# Fitting a minibinder to a DUF2190 family protein

The surface this binder covers is a patchwork of strands and loops on a DUF2190 family protein from Planctomycetota, mixing hydrophobic side chains with histidines and charged groups. The binder is a helical protein of 78 residues. All structures and outcomes here are computed predictions, and no binding has been measured.

Target sequence: MSNPIIAPIGATFVHEGVAIPIVTEAEIPAGNVVVLGKLVGVAKYGICPKSRGSITVAGVFNLVKDPTTNIPAGTILYWSKISHHVIKNAYEHSMIGIAVEDAPPSTLRVLVRLKQ

Starting binder: DDEEEEFDRKWEKAYKKFQKKFEKKFGKENADIVFALLYSLLKKGLSKEEIIKIAEKYFPGFSKEQKKLLKEFIKEVQ

The two are predicted to dock like this:
Amino acid sequence: MSNPIIAPIGATFVHEGVAIPIVTEAEIPAGNVVVLGKLVGVAKYGICPKSRGSITVAGVFNLVKDPTTNIPAGTILYWSKISHHVIKNAYEHSMIGIAVEDAPPSTLRVLVRLKQ
Amino acid sequence: DDEEEEFDRKWEKAYKKFQKKFEKKFGKENADIVFALLYSLLKKGLSKEEIIKIAEKYFPGFSKEQKKLLKEFIKEVQ
Repeated sequence: MSNPIIAPIGATFVHEGVAIPIVTEAEIPAGNVVVLGKLVGVAKYGICPKSRGSITVAGVFNLVKDPTTNIPAGTILYWSKISHHVIKNAYEHSMIGIAVEDAPPSTLRVLVRLKQ
Repeated sequence: DDEEEEFDRKWEKAYKKFQKKFEKKFGKENADIVFALLYSLLKKGLSKEEIIKIAEKYFPGFSKEQKKLLKEFIKEVQ
């Protein structure tokens, strides 16, 4: 008779990964974009200095864009830590998500679904 | 590459110096949008006059104080 196959445990479930816990040295105001290496999220609630809080890495957020740009729905978008707004150019910036609606040049913000 | 890094260094230095002044004169939300616009236009190498003209399309009715602050910031970055 065959022996049961026992595979090593490679991974265990922890949570859905919608929110990531962080500890911050400085205050992070509510609504701020937070970059952790290549992971980009939003602090839905402010985080006091030296405190544990969370950033969400899922959901749709209305983020600042350069009003002169046209961002069609489906455009892959990046966050610039230098200029603090959403841009279309990868240019070593962190991917933040995808535009879920057209954001024509007269608009000041773009709806972004955070990276899956 | 050296020119883009130099621009970003000048930008960040000016941003730190002017951020609170912009927030006071424009409000937090508008200041953020104005900075996003300024970054893009300054990086393209537009003149101060061109930048102000474009900014007025998106924010009609800048006060004299707001225009002065914009001109000071642009000069600091250029």

The binder's first helix runs past target Ile82 and His84. Its second crosses target His85, Val64, Pro67 and Arg109, and its third reaches Pro67, Thr68 and Ser106. Each mutant is made from the best design so far and compared with it.

## The faces of the first and second helices

What happens with E5R/D32A/S40G? Computed binding goes up, and all three substitutions are carried forward. On the first helix, Arg5 forms a salt bridge with target Glu92, where the like-charged glutamate had no lasting partner. On the second, Ala32 only grazes target Val64, as aspartate did, and Gly40 gives up serine's hydrogen bond to target Asp66. The new charge pair plausibly outweighs that loss, though its effect is not isolated.

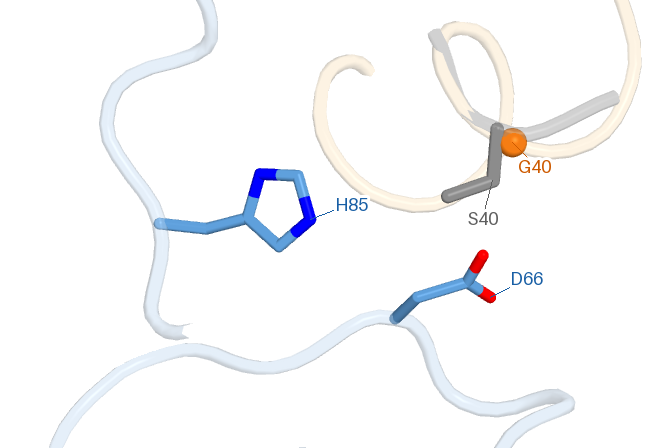
S40G beside target Asp66 and His85, with the old side chain in gray, the new in orange and target residues in blue. These views use one predicted model apiece and draw its polar contacts as dashes; the text goes by what most predictions agree on, which may be fewer bonds.

How does E4W/R5H/A32W fare? The modelled interface deteriorates sharply, leaving no reliable placement for the binder. Glu4 had rested against target Tyr91, and Arg5 had paired with target Glu92. Histidine, shorter and mostly neutral, is a poor stand-in for arginine, while tryptophan at position 32 may crowd target Val64.

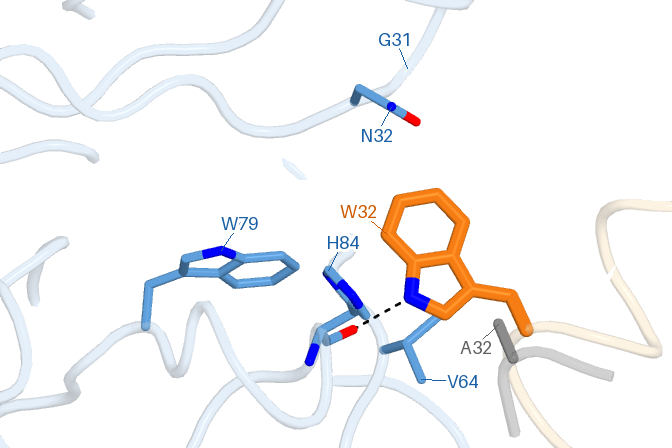
A32W among target Val64, Trp79 and His84.

What about R5Y/E12I/E29Y? This mutant is predicted to be harmful. Tyr5 loses the link to target Glu92, and Tyr29 still leans on target Arg109 but cannot form glutamate's salt bridge. Ile12 keeps the existing contact with target Ile82, so the lost charge pairs are the likeliest cause.

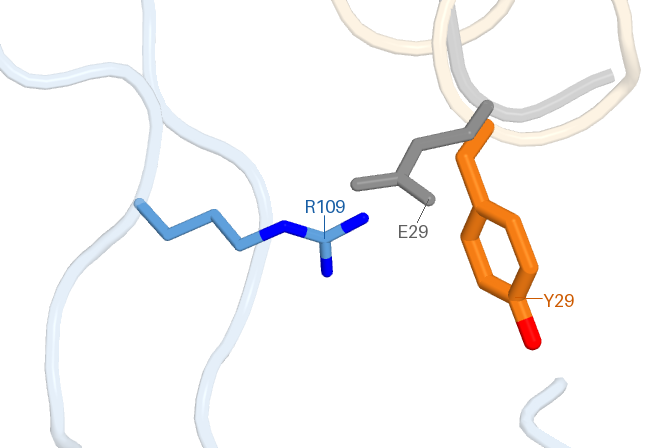
E29Y next to target Arg109.

Where does D1P/R5I/A36L lead? Computed binding goes down steeply, and no dependable complex emerges. Asp1 had only brushed target Tyr91, but Arg5 supplied a salt bridge, and Ala36 sat against target His85. Leucine may be too large for that spot on the second helix, and isoleucine at position 5 offers no charge.

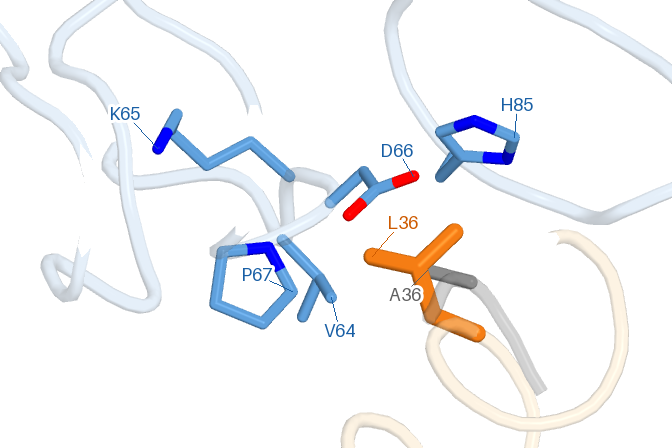
A36L with target Val64, Asp66, Pro67 and His85.

## Around target Val64, Pro67 and Leu108

What does K25L/I33Y do? The modelled interface improves, making this the best design so far. Position 25 has no persistent target contact before or after. Tyr33 keeps isoleucine's contacts with target Val64 and Leu108, leaves Pro67, and both lies against and hydrogen bonds to Arg109. A ring with a polar tip seems suited to this hydrophobic patch with a charged edge. Binder Phe59 also gains contact with target Leu108, while binder Glu29 stops resting on Arg109 but retains its salt bridge.

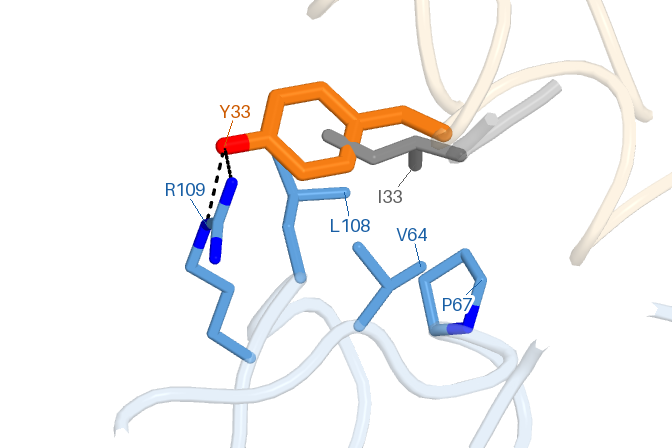
I33Y among target Val64, Pro67, Leu108 and Arg109.

How does the design respond to D8E/F18L/L37F? The combination is predicted to be damaging. Leu37 had nestled against target Pro67, whereas the bulkier Phe37 only skims Pro67 and Leu108. Glu8 stays on target Ile82, and position 18 remains outside the interface. Other binder residues shift: Tyr58 leaves target Thr68, gaining Leu108 and a hydrogen bond to the Ser106 backbone, Lys44 meets Thr68, and Glu4 loses Tyr91. These shifts suggest a binder seated differently.

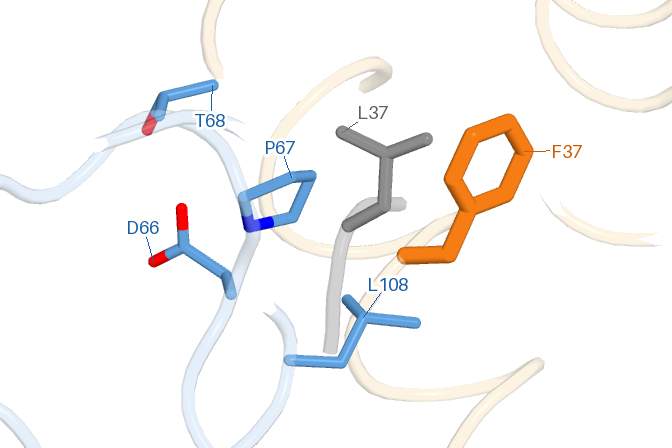
L37F near target Asp66, Pro67, Thr68 and Leu108.

And E4Y/Y33I? Computed binding goes down a long way. Tyr4 lies against target Tyr91, as glutamate did. Ile33 regains target Pro67 but loses the hydrogen bond to Arg109; binder Glu29 settles back against that arginine, and binder Phe59 leaves target Leu108. This reversal supports a role for Tyr33, although Tyr4 may share the blame.

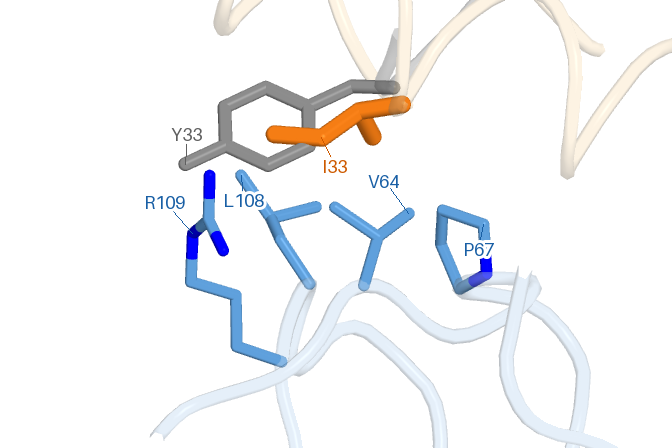
Y33I with target Val64, Pro67, Leu108 and Arg109.

## The flanks at target Ile82 and Asp66

What comes of W11I/L37F? It is predicted to be very harmful, and the binder's position becomes uncertain. Trp11 had covered target Ile82 and hydrogen bonded to its backbone, which an isoleucine side chain cannot do. Phe37 also replaces the leucine on target Pro67, so both helices may lose their footing.

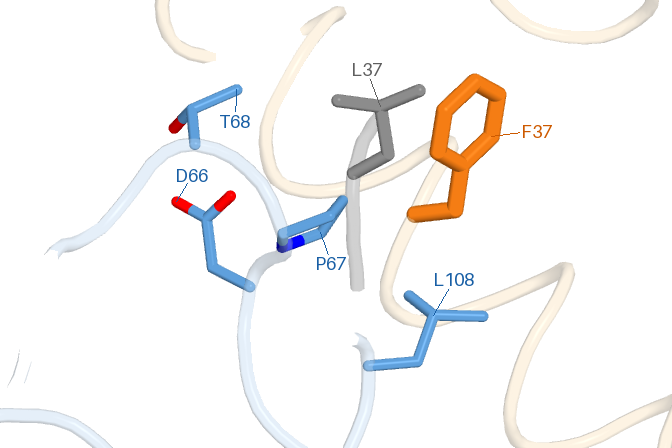
L37F beside target Asp66, Pro67, Thr68 and Leu108.

How about Y15S/E29D/G40W? The modelled interface deteriorates severely, with no trustworthy arrangement to inspect. Serine removes the ring that met target His84, aspartate shortens the reach toward target Arg109, and tryptophan adds great bulk beside target Asp66. Any of these could contribute.

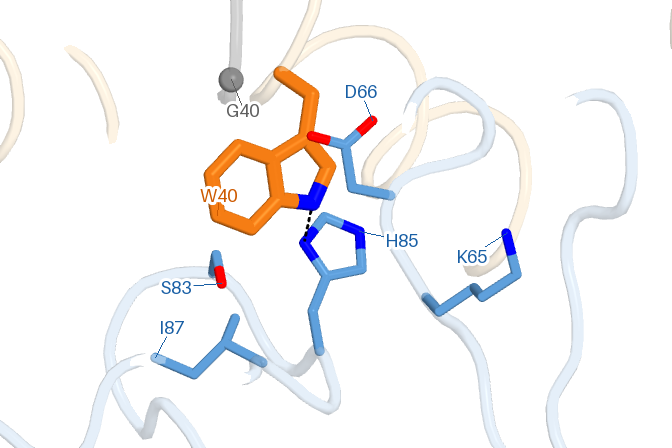
G40W among target Lys65, Asp66, Ser83 and His85.

What is the effect of E4I/W11I? Computed binding drops heavily. Ile4 preserves the contact with target Tyr91, but Ile11 hardly reaches target Ile82 and loses the backbone hydrogen bond. Binder Phe35 picks up target Ser83, evidently without compensating. The contacts point to the loss of tryptophan's broad ring and its hydrogen bond donor.

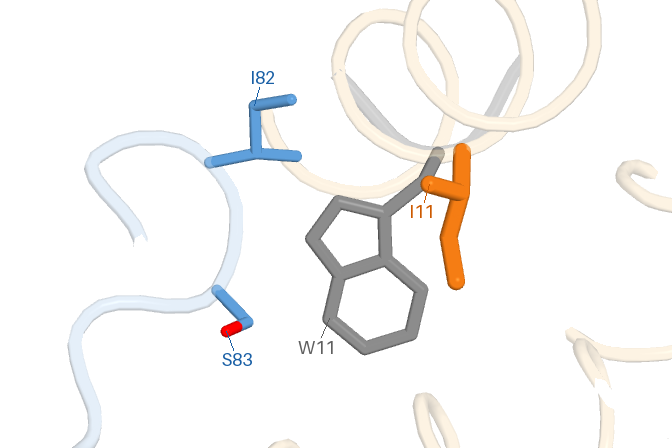
W11I next to target Ile82 and Ser83.

How does D8Y/W11F/L70I compare? It is predicted to be damaging. Phe11 lies against target Ile82 and Ser83, but has no donor for the backbone hydrogen bond. Tyr8 keeps Ile82 and adds target Tyr91, while position 70, on the fourth helix, stays out of the interface. The decline is milder than in the W11I mutants, suggesting that a ring does part of tryptophan's job.

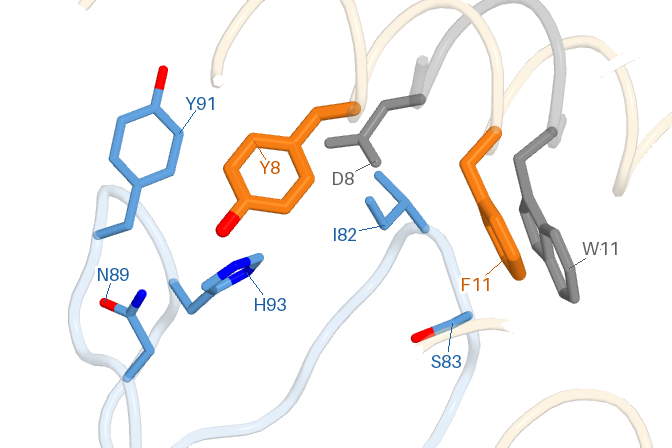
D8Y/W11F with target Ile82, Ser83 and Tyr91.

What follows from D8L/A36Y? The modelled interface deteriorates greatly, and the binder cannot be placed with confidence. Asp8 had touched target Ile82, a reasonable neighbour for leucine. Suspicion therefore falls more on Tyr36, which needs far more room against target His85 than alanine does.

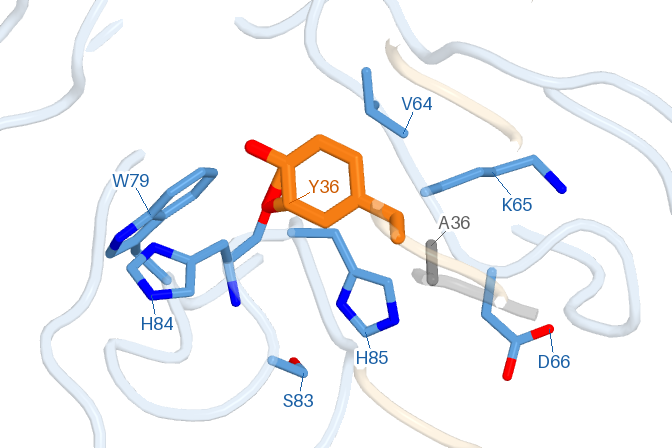
A36Y among target Val64, Trp79, His84 and His85.

## From target Tyr91 across to Pro67

What does D1S/E4M/Q19L bring? It is predicted to be advantageous and becomes the best design so far. Met4 takes over glutamate's contact with target Tyr91, while Ser1 only grazes that residue, losing the backbone hydrogen bond Asp1 had been making. Position 19 has no regular target partner either way. Flexible, nonpolar methionine may suit the aromatic ring better than glutamate, but the contacts alone do not explain the gain.

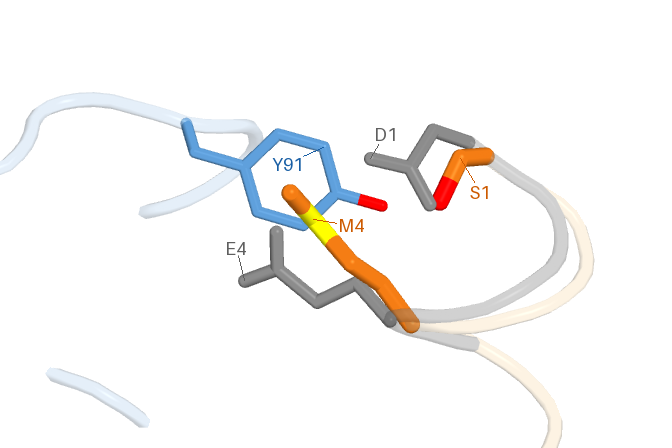
D1S/E4M beside target Tyr91.

How does E29Y/A36K/L37H turn out? Computed binding goes down drastically, with no settled binding geometry. The second helix loses its salt bridge to target Arg109, acquires a long, charged side chain where alanine met target His85, and trades the leucine on target Pro67 for a polar ring. These possible costs cannot be separated.

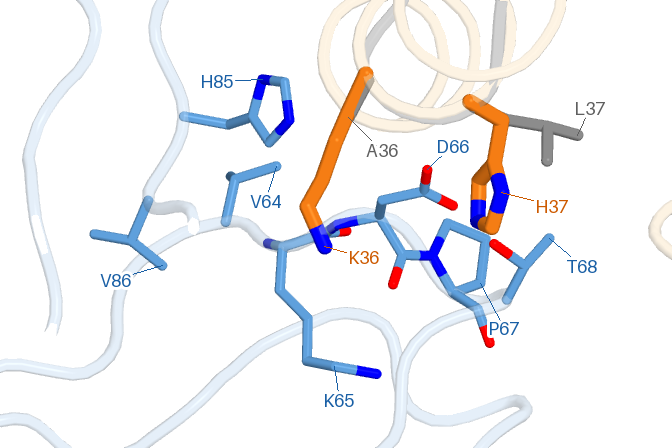
A36K/L37H, overlaid on the earlier design's pose, near target Val64, Asp66, Pro67 and His85.

And what of E3A/D8E/K48E? It is predicted to be tolerated, leaving computed binding about level, and is not carried forward. Positions 3 and 48 lack lasting target contacts, and Glu8 keeps target Ile82 while also reaching Tyr91. That hints that F18L or L37F, more than D8E, drove the earlier decline of D8E/F18L/L37F.

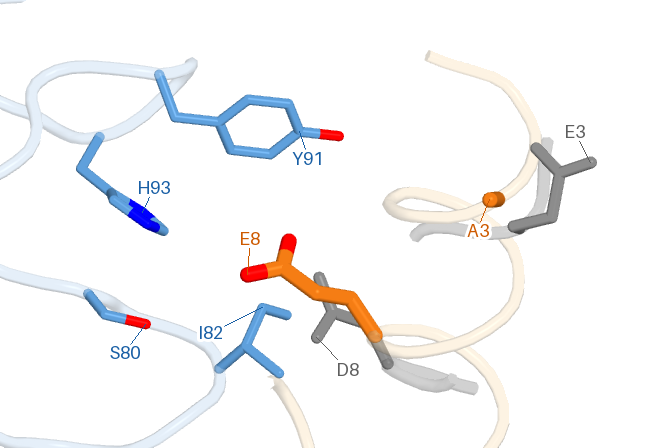
E3A/D8E with target Ser80, Ile82, Tyr91 and His93.

Where does E12W/Y39M/Y58L leave the design? The modelled interface deteriorates badly, and the docking becomes unreliable. Glu12 had only glancing contact with target Ile82, but Tyr39 lay across target Ser83 and His85, and Tyr58 across Pro67, Thr68 and Ser106. Methionine and leucine may be unable to replace those flat surfaces.

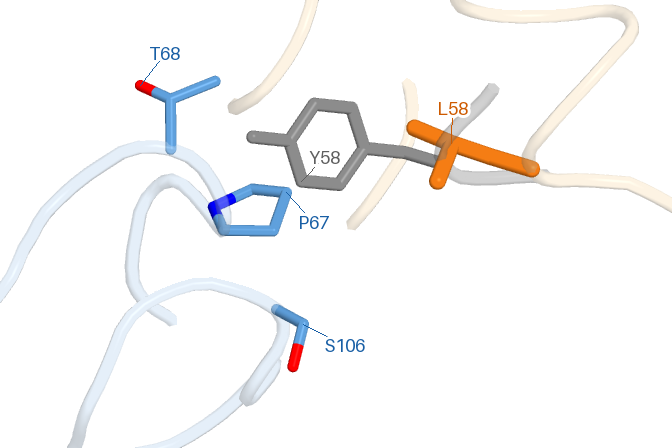
Y58L, superimposed on the earlier design's pose, beside target Pro67, Thr68 and Ser106.

What results from Y15K/L37Y/Y58G? This mutant is predicted to be highly damaging and has no well-defined place on the target. Lysine replaces the ring on target His84, glycine strips away the ring on target Pro67, and tyrosine enlarges that proline's other partner. Proline favors close nonpolar neighbours, so disturbing both is plausibly costly.

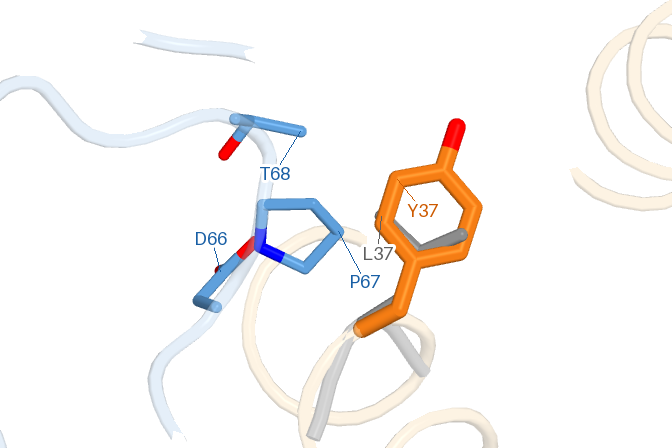
L37Y, laid over the earlier design's pose, near target Asp66, Pro67 and Thr68.

What happens with W11M/Y33E/A36H? Computed binding goes down sharply, and no credible complex forms in the model. Methionine lacks tryptophan's donor for the target Ile82 backbone, and histidine adds bulk against target His85. Glutamate could in principle pair with target Arg109, but would also put charge beside the hydrophobic Val64 and Leu108.

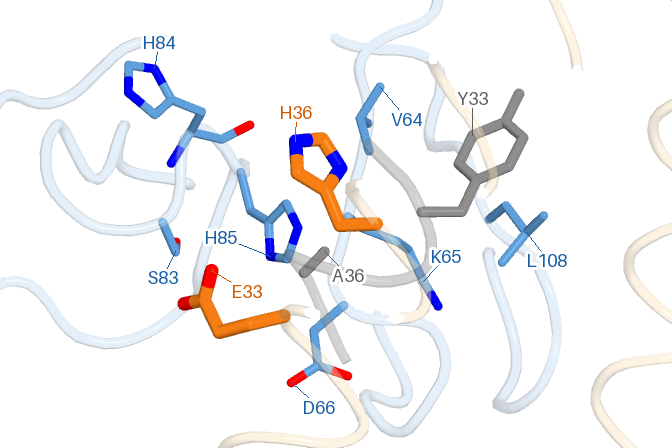
Y33E/A36H among target Val64, His84, His85 and Leu108.

## The whole interface

The best design overall carries D1S/E4M/E5R/Q19L/K25L/D32A/I33Y/S40G. Its computed binding is far better than that of the starting design, and its interface is predicted with confidence.

Final binder: SDEMREFDRKWEKAYKKFLKKFEKLFGKENAAYVFALLYGLLKKGLSKEEIIKIAEKYFPGFSKEQKKLLKEFIKEVQ

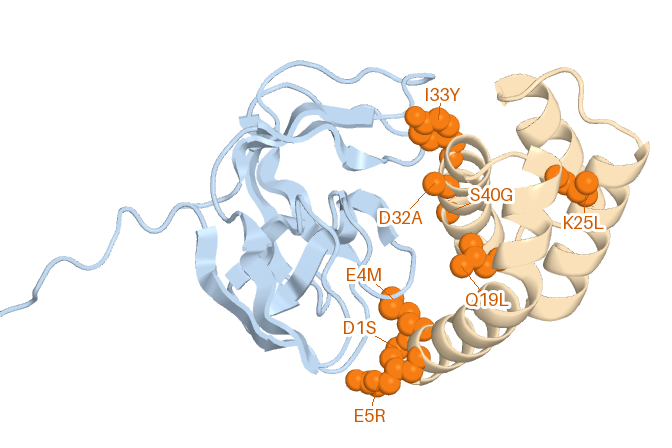
The final complex, with the target in pale blue, the binder in pale orange and side chains that differ from the start as orange spheres.

Because the substitutions come in groups, the preferences at individual positions are inferences. The predictions most clearly favor aromatic side chains that also form hydrogen bonds: binder Trp11 on target Ile82 and its backbone, and binder Tyr33 across target Val64, Leu108 and Arg109. They also favor keeping the surrounding rings, with binder Tyr15 on target His84, Tyr39 on Ser83 and His85, and Tyr58 on Pro67, Thr68 and Ser106. Binder Phe59 adds contact with target Leu108.

Complementary charges appear to help, with binder Arg5 facing target Glu92 and binder Glu29 facing target Arg109. Methionine at binder position 4 is compatible with target Tyr91, and position 8 accepts either acidic residue.

Along the second helix, the predictions favor small side chains at positions 32, 36 and 40, and leucine at 37 against target Pro67. They disfavor mutants that add bulk at those sites, break the salt bridges, or replace Trp11 or Tyr33.